# Interface replacements in an antibody Fv against DicC

The starting design was an antibody Fv modelled against the DNA-binding transcriptional regulator DicC from Enterobacterales, where it sat across a helix and the stretch of chain that follows it. All structures and changes in binding described here were predicted by computation, and none was measured.

Target sequence: MHKTDVLEFFKGTSKTAIALGVSHSAVCQWGHIIPEKQALKAEKITEGKLKYDPSDYQKPTAPAA

Starting design: VH: QVQLVQSGAEVKKPGASVKVSCKASGYPITEHFVHWVRQAPGQGLEWMGWISTRLDLANYAQKVQGRVTMTADTSTSTAYMDLRSLRSDDTAVYYCARLDKKTGDGVWGQGTTVTVSS VL: DIVMTQTPLSLSVTPGQPASISCKSSQSLNFKNGKDRLYWYLQKPGQPPQLLIYEASNRASGVPDRFSGSGSGTDFTLKISRVEAEDVGIYYCMQQSSTSSTFGQGTKVEIK

Folding the sequences together gives this model.
């Protein structure tokens, strides 16, 4: 889940922090992809308007042998 | 290889609780959600919820919210579904399942029959 | 929770004839890139469900091409072009979000 989509939906960093029950500084420190637990919470509280994509959180496949 | 093995059948009286176990083998239980689905006799499939041990997070269907608790023990690779305040309409086969998030395909347990009768 | 509604709930079909099952969701299942998180399962007697169609229209591995899925958004259809005796069972549509997996009521398909 892209941080930009989340910030746009909730109308900024402070409102995102309130909606997800995290600190303002935690939201500021997020990278381009928000933490997986927060993406799951965001899908739930937005009733699917923000969508969790498991491909955003899959570990890179290590080279076979 | 990848397998989910559930605990045996149970007979309960109304008002009791039941705890169904689901042991995962062939994969780390932390890598996937464990879903719980039940099927009453002659009825369709009813999703009850999921648990993620990696995220320390569970989510329950509204119909069973407040009566169900899903837990897991990563040291034994076992998930649990505890349903409280049993009623006769909780009589069902209870499945655990690992579902692929892309395709919905997964591994299903063999099912656990829970009979609630007075 | 997202409600999934199937019609009909029961079908009695002559072998070799087509069958069609409708599934409607209470919310759009569109995910991204035109993909819908809608799945079709067959449950044969005494077995867990087995996948037929994923993402509304893709056949799972080993599923015969007489099975096809269509639709988008809230309205979906499973078609069997020629019903065979081995196709008997209960068909379910399912949605799978990260927050829930919800099944339709099921459609029992029987041979006349």

Residues are numbered sequentially along each chain, not by an antibody convention. Heavy-chain F33 in CDR-H1 rested on target L40. In CDR-H2, heavy-chain R54 formed a salt bridge with target E36, while heavy-chain L55 lay against that glutamate and shared a backbone hydrogen bond with target K37. Heavy-chain L57 covered target K37 and L40, and heavy-chain N59 hydrogen-bonded to target K44. From CDR-H3, heavy-chain K101 reached target P54.

In CDR-L1, light-chain N30 shared a backbone hydrogen bond with target K51, and light-chain F31 lay along the target loop from K51 to D53. In CDR-L3, light-chain S98 hydrogen-bonded to target E43 and touched target Y52, while light-chain T99 sat against target E43 and K44.

## Heavy-chain F33M with light-chain S98V and T99W

Heavy-chain F33M, light-chain S98V and light-chain T99W were together predicted to be tolerated, leaving binding about unchanged. They put a flexible side chain beside target L40, removed the serine hydroxyl near target E43 and added a large ring by target K44. The variant could not be placed reliably on the target, so it was unclear whether each change was harmless or gains offset losses. The starting design remained the current lead.

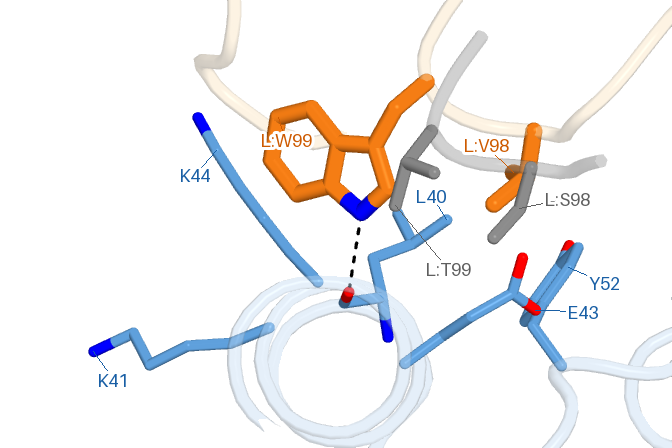
Light-chain S98V and T99W are shown near target L40, E43, K44 and Y52, with old side chains in gray, new ones in orange and target residues in blue. Each close-up shows one of several predicted models, with close polar atoms joined by dashes; the description keeps to bonds found in a majority of the models.

## Light-chain S98E

Light-chain S98E was predicted to be damaging. The serine had hydrogen-bonded to target E43, and a glutamate would bring a longer, negatively charged side chain to that acidic residue. Repulsion was a plausible cause, although the new contacts were uncertain.

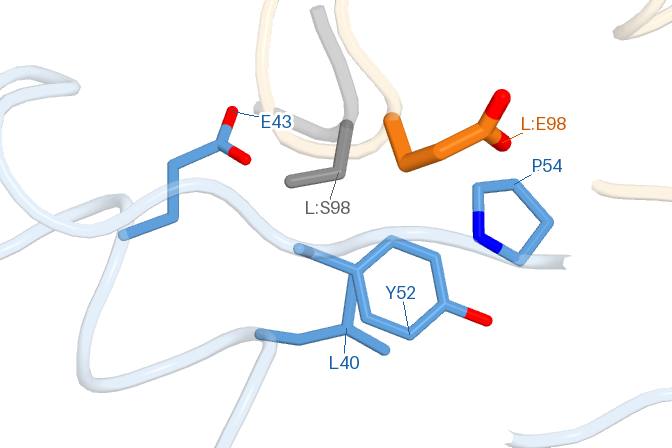
Light-chain S98E is shown with target L40, E43, Y52 and P54.

## Light-chain F31K

The prediction for light-chain F31K was also damaging. The phenylalanine had offered a broad, flat surface to target K51, Y52 and D53. No dependable arrangement emerged for the lysine, which may have covered this loop poorly while bringing a like charge close to target K51.

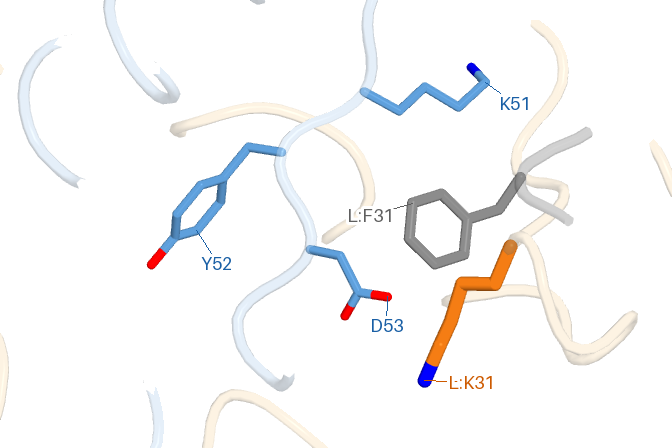
Light-chain F31K appears beside target K51, Y52 and D53.

## Light-chain K32Y

Light-chain K32Y was computed to damage binding. The lysine had only grazed target D53, and the tyrosine's position was unresolved, so the contacts did not explain the result. One possibility was the loss of a longer-range attraction to the aspartate.

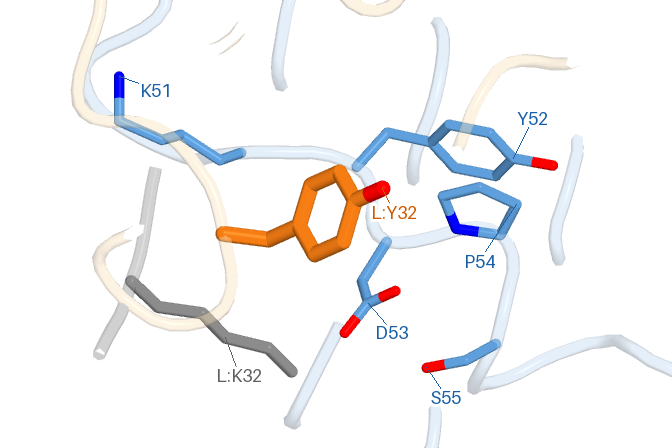
Light-chain K32Y, overlaid on the earlier design's pose, is shown with target residues K51 to S55.

## Heavy-chain F33I

On its own, heavy-chain F33I was predicted to be damaging. The original ring had lain against target L40, and the variant gave no trustworthy pose. Since methionine had been tolerated here in a combination, the difficulty may have been isoleucine's shorter reach and its branching near the backbone, more than the loss of aromatic character.

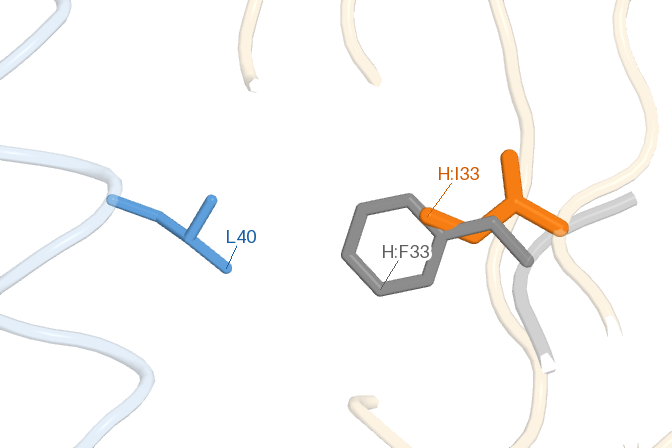
Heavy-chain F33I is drawn next to target L40.

## Heavy-chain F33Y, R54M and N59Y

Combining heavy-chain F33Y, R54M and N59Y was damaging in the prediction. Methionine could not keep the arginine's salt bridge with target E36. The tyrosines added a hydroxyl near the nonpolar target L40 and bulk where asparagine had bonded to target K44. The new geometry was uncertain, and no single replacement could be blamed.

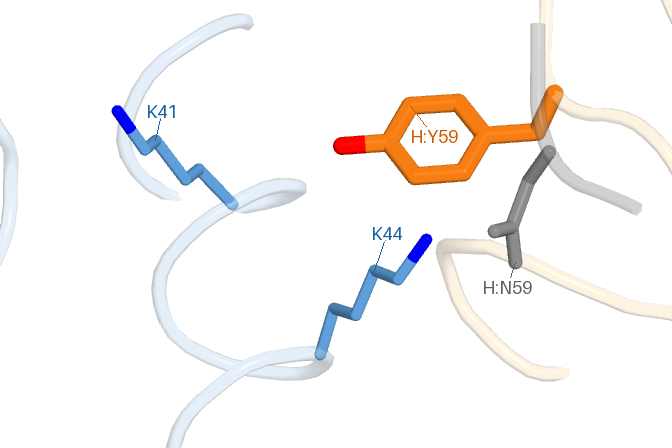
Heavy-chain N59Y is shown with target K41 and K44.

## Heavy-chain N59D

Heavy-chain N59D was predicted to be tolerated, with no clear change in binding. The aspartate stayed against target K44 and turned the hydrogen bond into a salt bridge. The cost of drawing charged groups out of water may have cancelled the added attraction. The replacement was not carried forward.

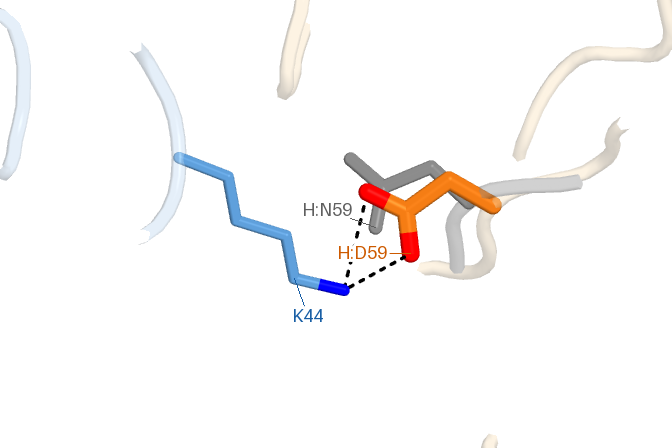
Heavy-chain N59D appears alongside target K44.

## Heavy-chain F33L with light-chain R37Q and T99V

A variant carrying heavy-chain F33L with light-chain R37Q and T99V was predicted to be damaging. It reduced the side chain facing target L40, removed a charge at the fringe of target Y52 and P54, and exchanged a hydroxyl for a methyl beside target E43 and K44. These effects could not be separated, and the model left the new contacts unsettled.

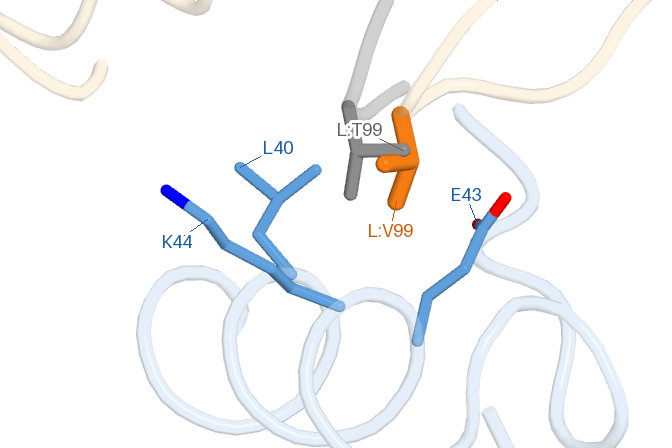
Light-chain T99V is shown near target L40, E43 and K44.

## Light-chain S97Y

Light-chain S97Y was predicted to be advantageous, and this variant became the current lead. The serine had scarcely reached target E43, whereas the tyrosine lay against target K51 and shared a backbone hydrogen bond with it. An aromatic ring suits the long hydrocarbon stem of a lysine, which may account for part of the gain.

The rest of the interface shifted too. Light-chain S98 lost its hydrogen bonds to target E43 and its packing against target Y52. Meanwhile, light-chain T99 reached target L40, heavy-chain L55 settled against target K37, and heavy-chain D56 gained a backbone hydrogen bond with that lysine.

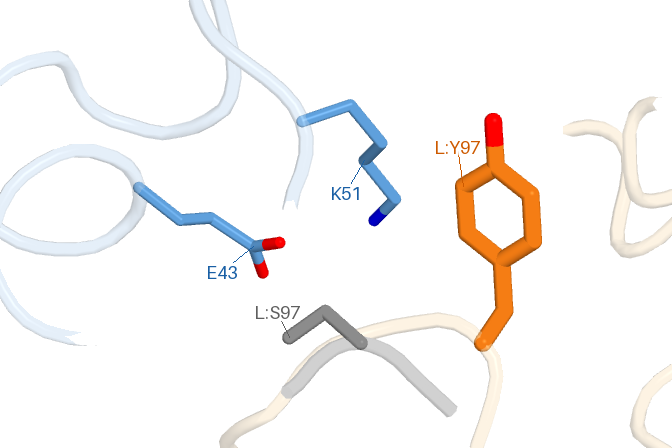
Light-chain S97Y is drawn with target E43 and K51.

## Light-chain S98G

Added to the lead carrying light-chain Y97, light-chain S98G was predicted to be severely damaging. By then the serine only brushed target E43 and K51, so lost contacts hardly explained an effect of this size. Glycine may have loosened CDR-L3 between two residues that engaged the target, though there was no reliable structure to confirm this.

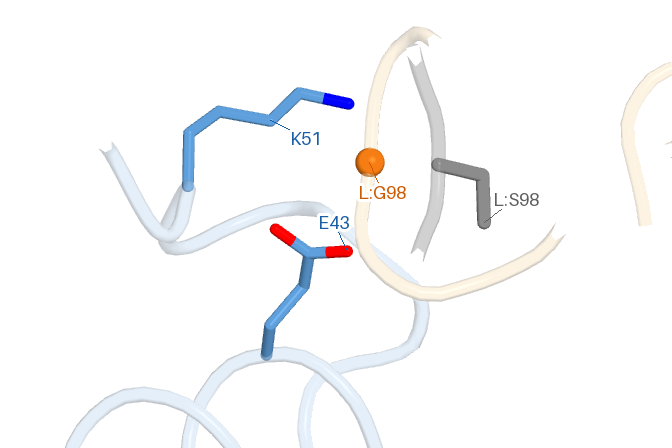
Light-chain S98G is shown beside target E43 and K51.

## Heavy-chain L55D and N59E with light-chain T99Y

Heavy-chain L55D and N59E, together with light-chain T99Y, were computed to be strongly damaging. In the current lead, the leucine lay against target E36 and K37, and the asparagine bonded to target K44. The threonine sat among target L40, E43 and Y52, hydrogen-bonding to the glutamate. An acid near target E36 or a bulky ring in the threonine's place could each have been costly, but the variant's pose was too uncertain to tell.

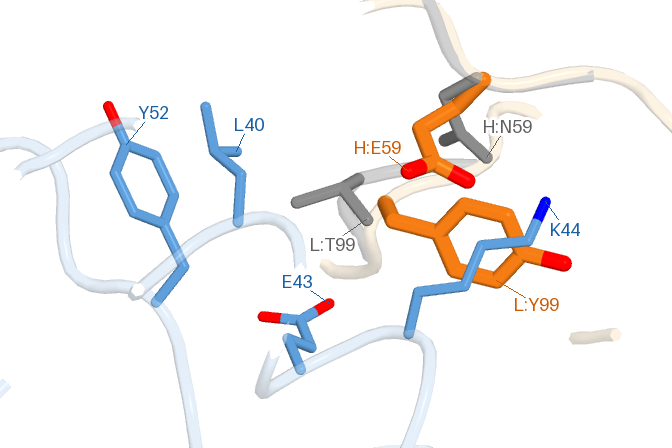
Light-chain T99Y and heavy-chain N59E, overlaid on the earlier design's pose, appear with target L40, E43, K44 and Y52.

## Heavy-chain D56E with light-chain F31L and T99N

Severe damage was also predicted for heavy-chain D56E with light-chain F31L and T99N. These replacements lengthened the residue bonded to target K37, removed the ring lying on target K51, D53 and P54, and placed a polar amide near target L40 and Y52. Poorer light-chain packing was a reasonable inference, but the new contacts were undetermined and no replacement was isolated.

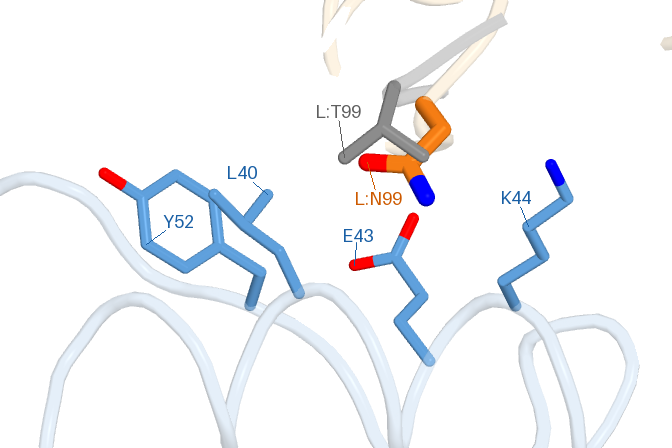
Light-chain T99N is shown among target L40, E43, K44 and Y52.

## Heavy-chain F33I, R54F and D56L

Heavy-chain F33I, R54F and D56L were jointly predicted to be highly damaging. The isoleucine had already been unfavorable alone. Here the variant also gave up the charge that paired with target E36 and lost an acidic side chain near target K37. It had no well-defined pose, and the share of each replacement remained unknown.

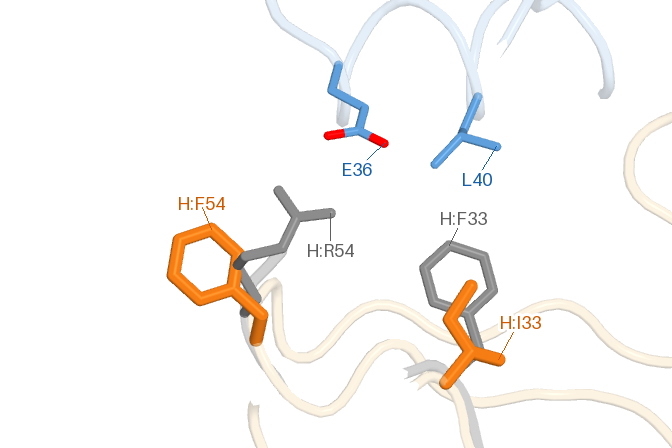
Heavy-chain F33I and R54F, overlaid on the earlier design's pose, are drawn with target E36 and L40.

## Heavy-chain L57W

Heavy-chain L57W was expected from the computation to be damaging. The leucine had fitted against target K37, L40 and K41, on neighboring turns of the helix. Tryptophan may have been too large and rigid for that spot, although its placement could not be established.

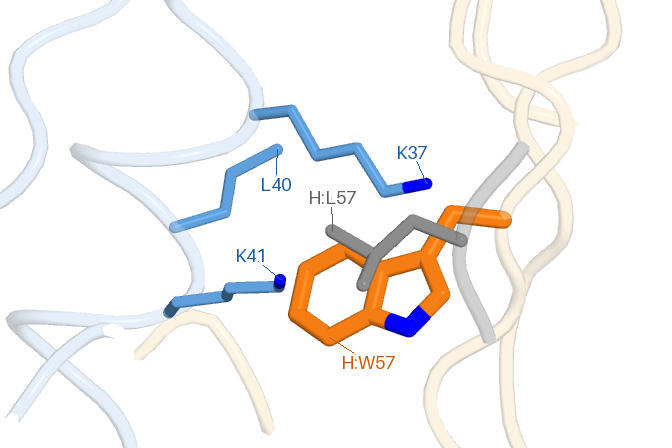
Heavy-chain L57W appears with target K37, L40 and K41.

## Light-chain T99I

Light-chain T99I was predicted to be strongly advantageous, and it joined light-chain Y97 in the current lead. Isoleucine kept the packing against target L40, E43 and Y52 and the backbone hydrogen bond with target E43. It gave up the threonine's side-chain hydrogen bond and added contact with target K44.

Both residues branch close to the backbone, but isoleucine is longer and has a wholly nonpolar side chain. Filling this site with hydrocarbon was probably worth more than the lost polar bond. Tryptophan, valine, tyrosine and asparagine had appeared here only in combinations, so they offered no clean comparison.

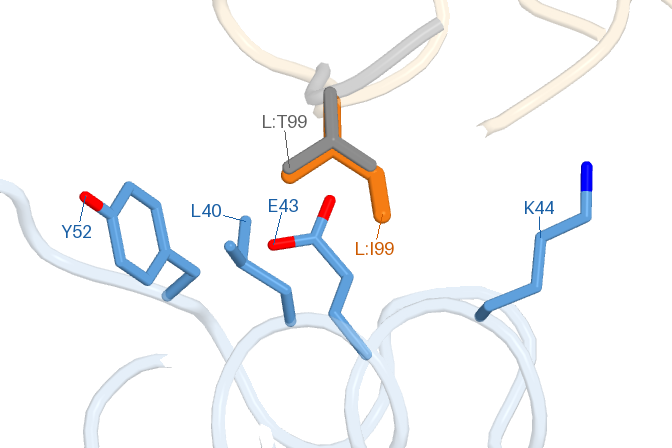
Light-chain T99I is shown with target L40, E43, K44 and Y52.

## Heavy-chain T53A, A58T and K102L

Together, heavy-chain T53A, A58T and K102L were predicted to be advantageous, and all three were kept. Heavy-chain K102 had only skimmed target Q58, whereas the leucine rested on target P54 and S55. Heavy-chain position 53 had no lasting target contact before or after, and heavy-chain T58 made only glancing contact with target K44. That lysine lost its hydrogen bonds with heavy-chain N59 and Y60. Leucine against the nonpolar proline ring was a plausible source of the gain, but no variant tested it alone.

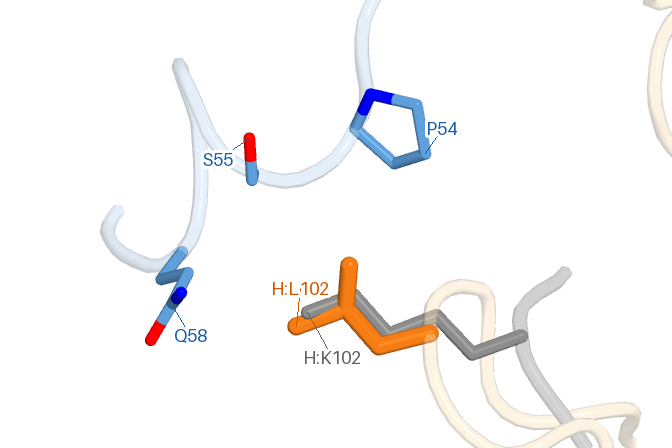
Heavy-chain K102L is drawn near target P54, S55 and Q58.

## The final design

The best design of the series carried light-chain S97Y and T99I with heavy-chain T53A, A58T and K102L. It was predicted to bind far better than the starting design, and its interface was modelled with confidence.

Final design: VH: QVQLVQSGAEVKKPGASVKVSCKASGYPITEHFVHWVRQAPGQGLEWMGWISARLDLTNYAQKVQGRVTMTADTSTSTAYMDLRSLRSDDTAVYYCARLDKLTGDGVWGQGTTVTVSS VL: DIVMTQTPLSLSVTPGQPASISCKSSQSLNFKNGKDRLYWYLQKPGQPPQLLIYEASNRASGVPDRFSGSGSGTDFTLKISRVEAEDVGIYYCMQQYSISSTFGQGTKVEIK

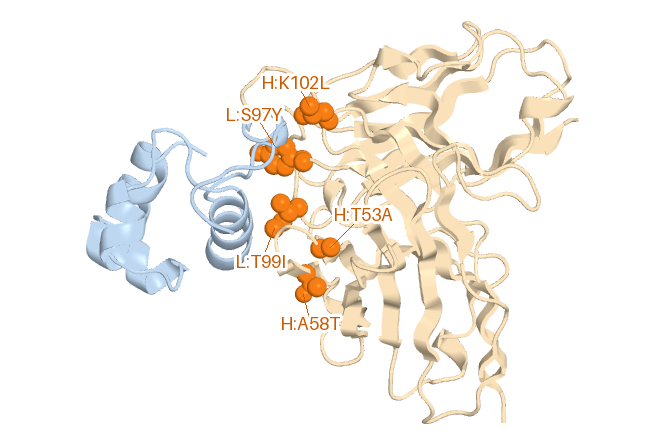
The whole final complex is shown with the target in pale blue, the binder in pale orange and the side chains that differ from the start as orange spheres.

## What the predictions favored against DicC

The predictions favored close nonpolar packing around target L40, supplied by heavy-chain F33, W50 and L57 and light-chain I99. Isoleucine at light-chain 99 gave the clearest single gain. Along the target loop, they favored aromatic side chains at light-chain 31 and 97, both against target K51. Leucine at heavy-chain 102 appeared to suit target P54 and S55, though the evidence came from a combination.

At target E36 and K37, the favored design held salt bridges from heavy-chain R54 and K101 to the glutamate, with heavy-chain L55 packed against both target residues. Polar bonds to target K44 seemed less important, since a salt bridge there brought no predicted gain.

The changes to avoid were isoleucine at heavy-chain 33, tryptophan at heavy-chain 57, lysine at light-chain 31, tyrosine at light-chain 32, and glutamate or glycine at light-chain 98. Bulk or hydrophobicity alone was not enough, and the predictions favored side chains whose size and shape matched each site.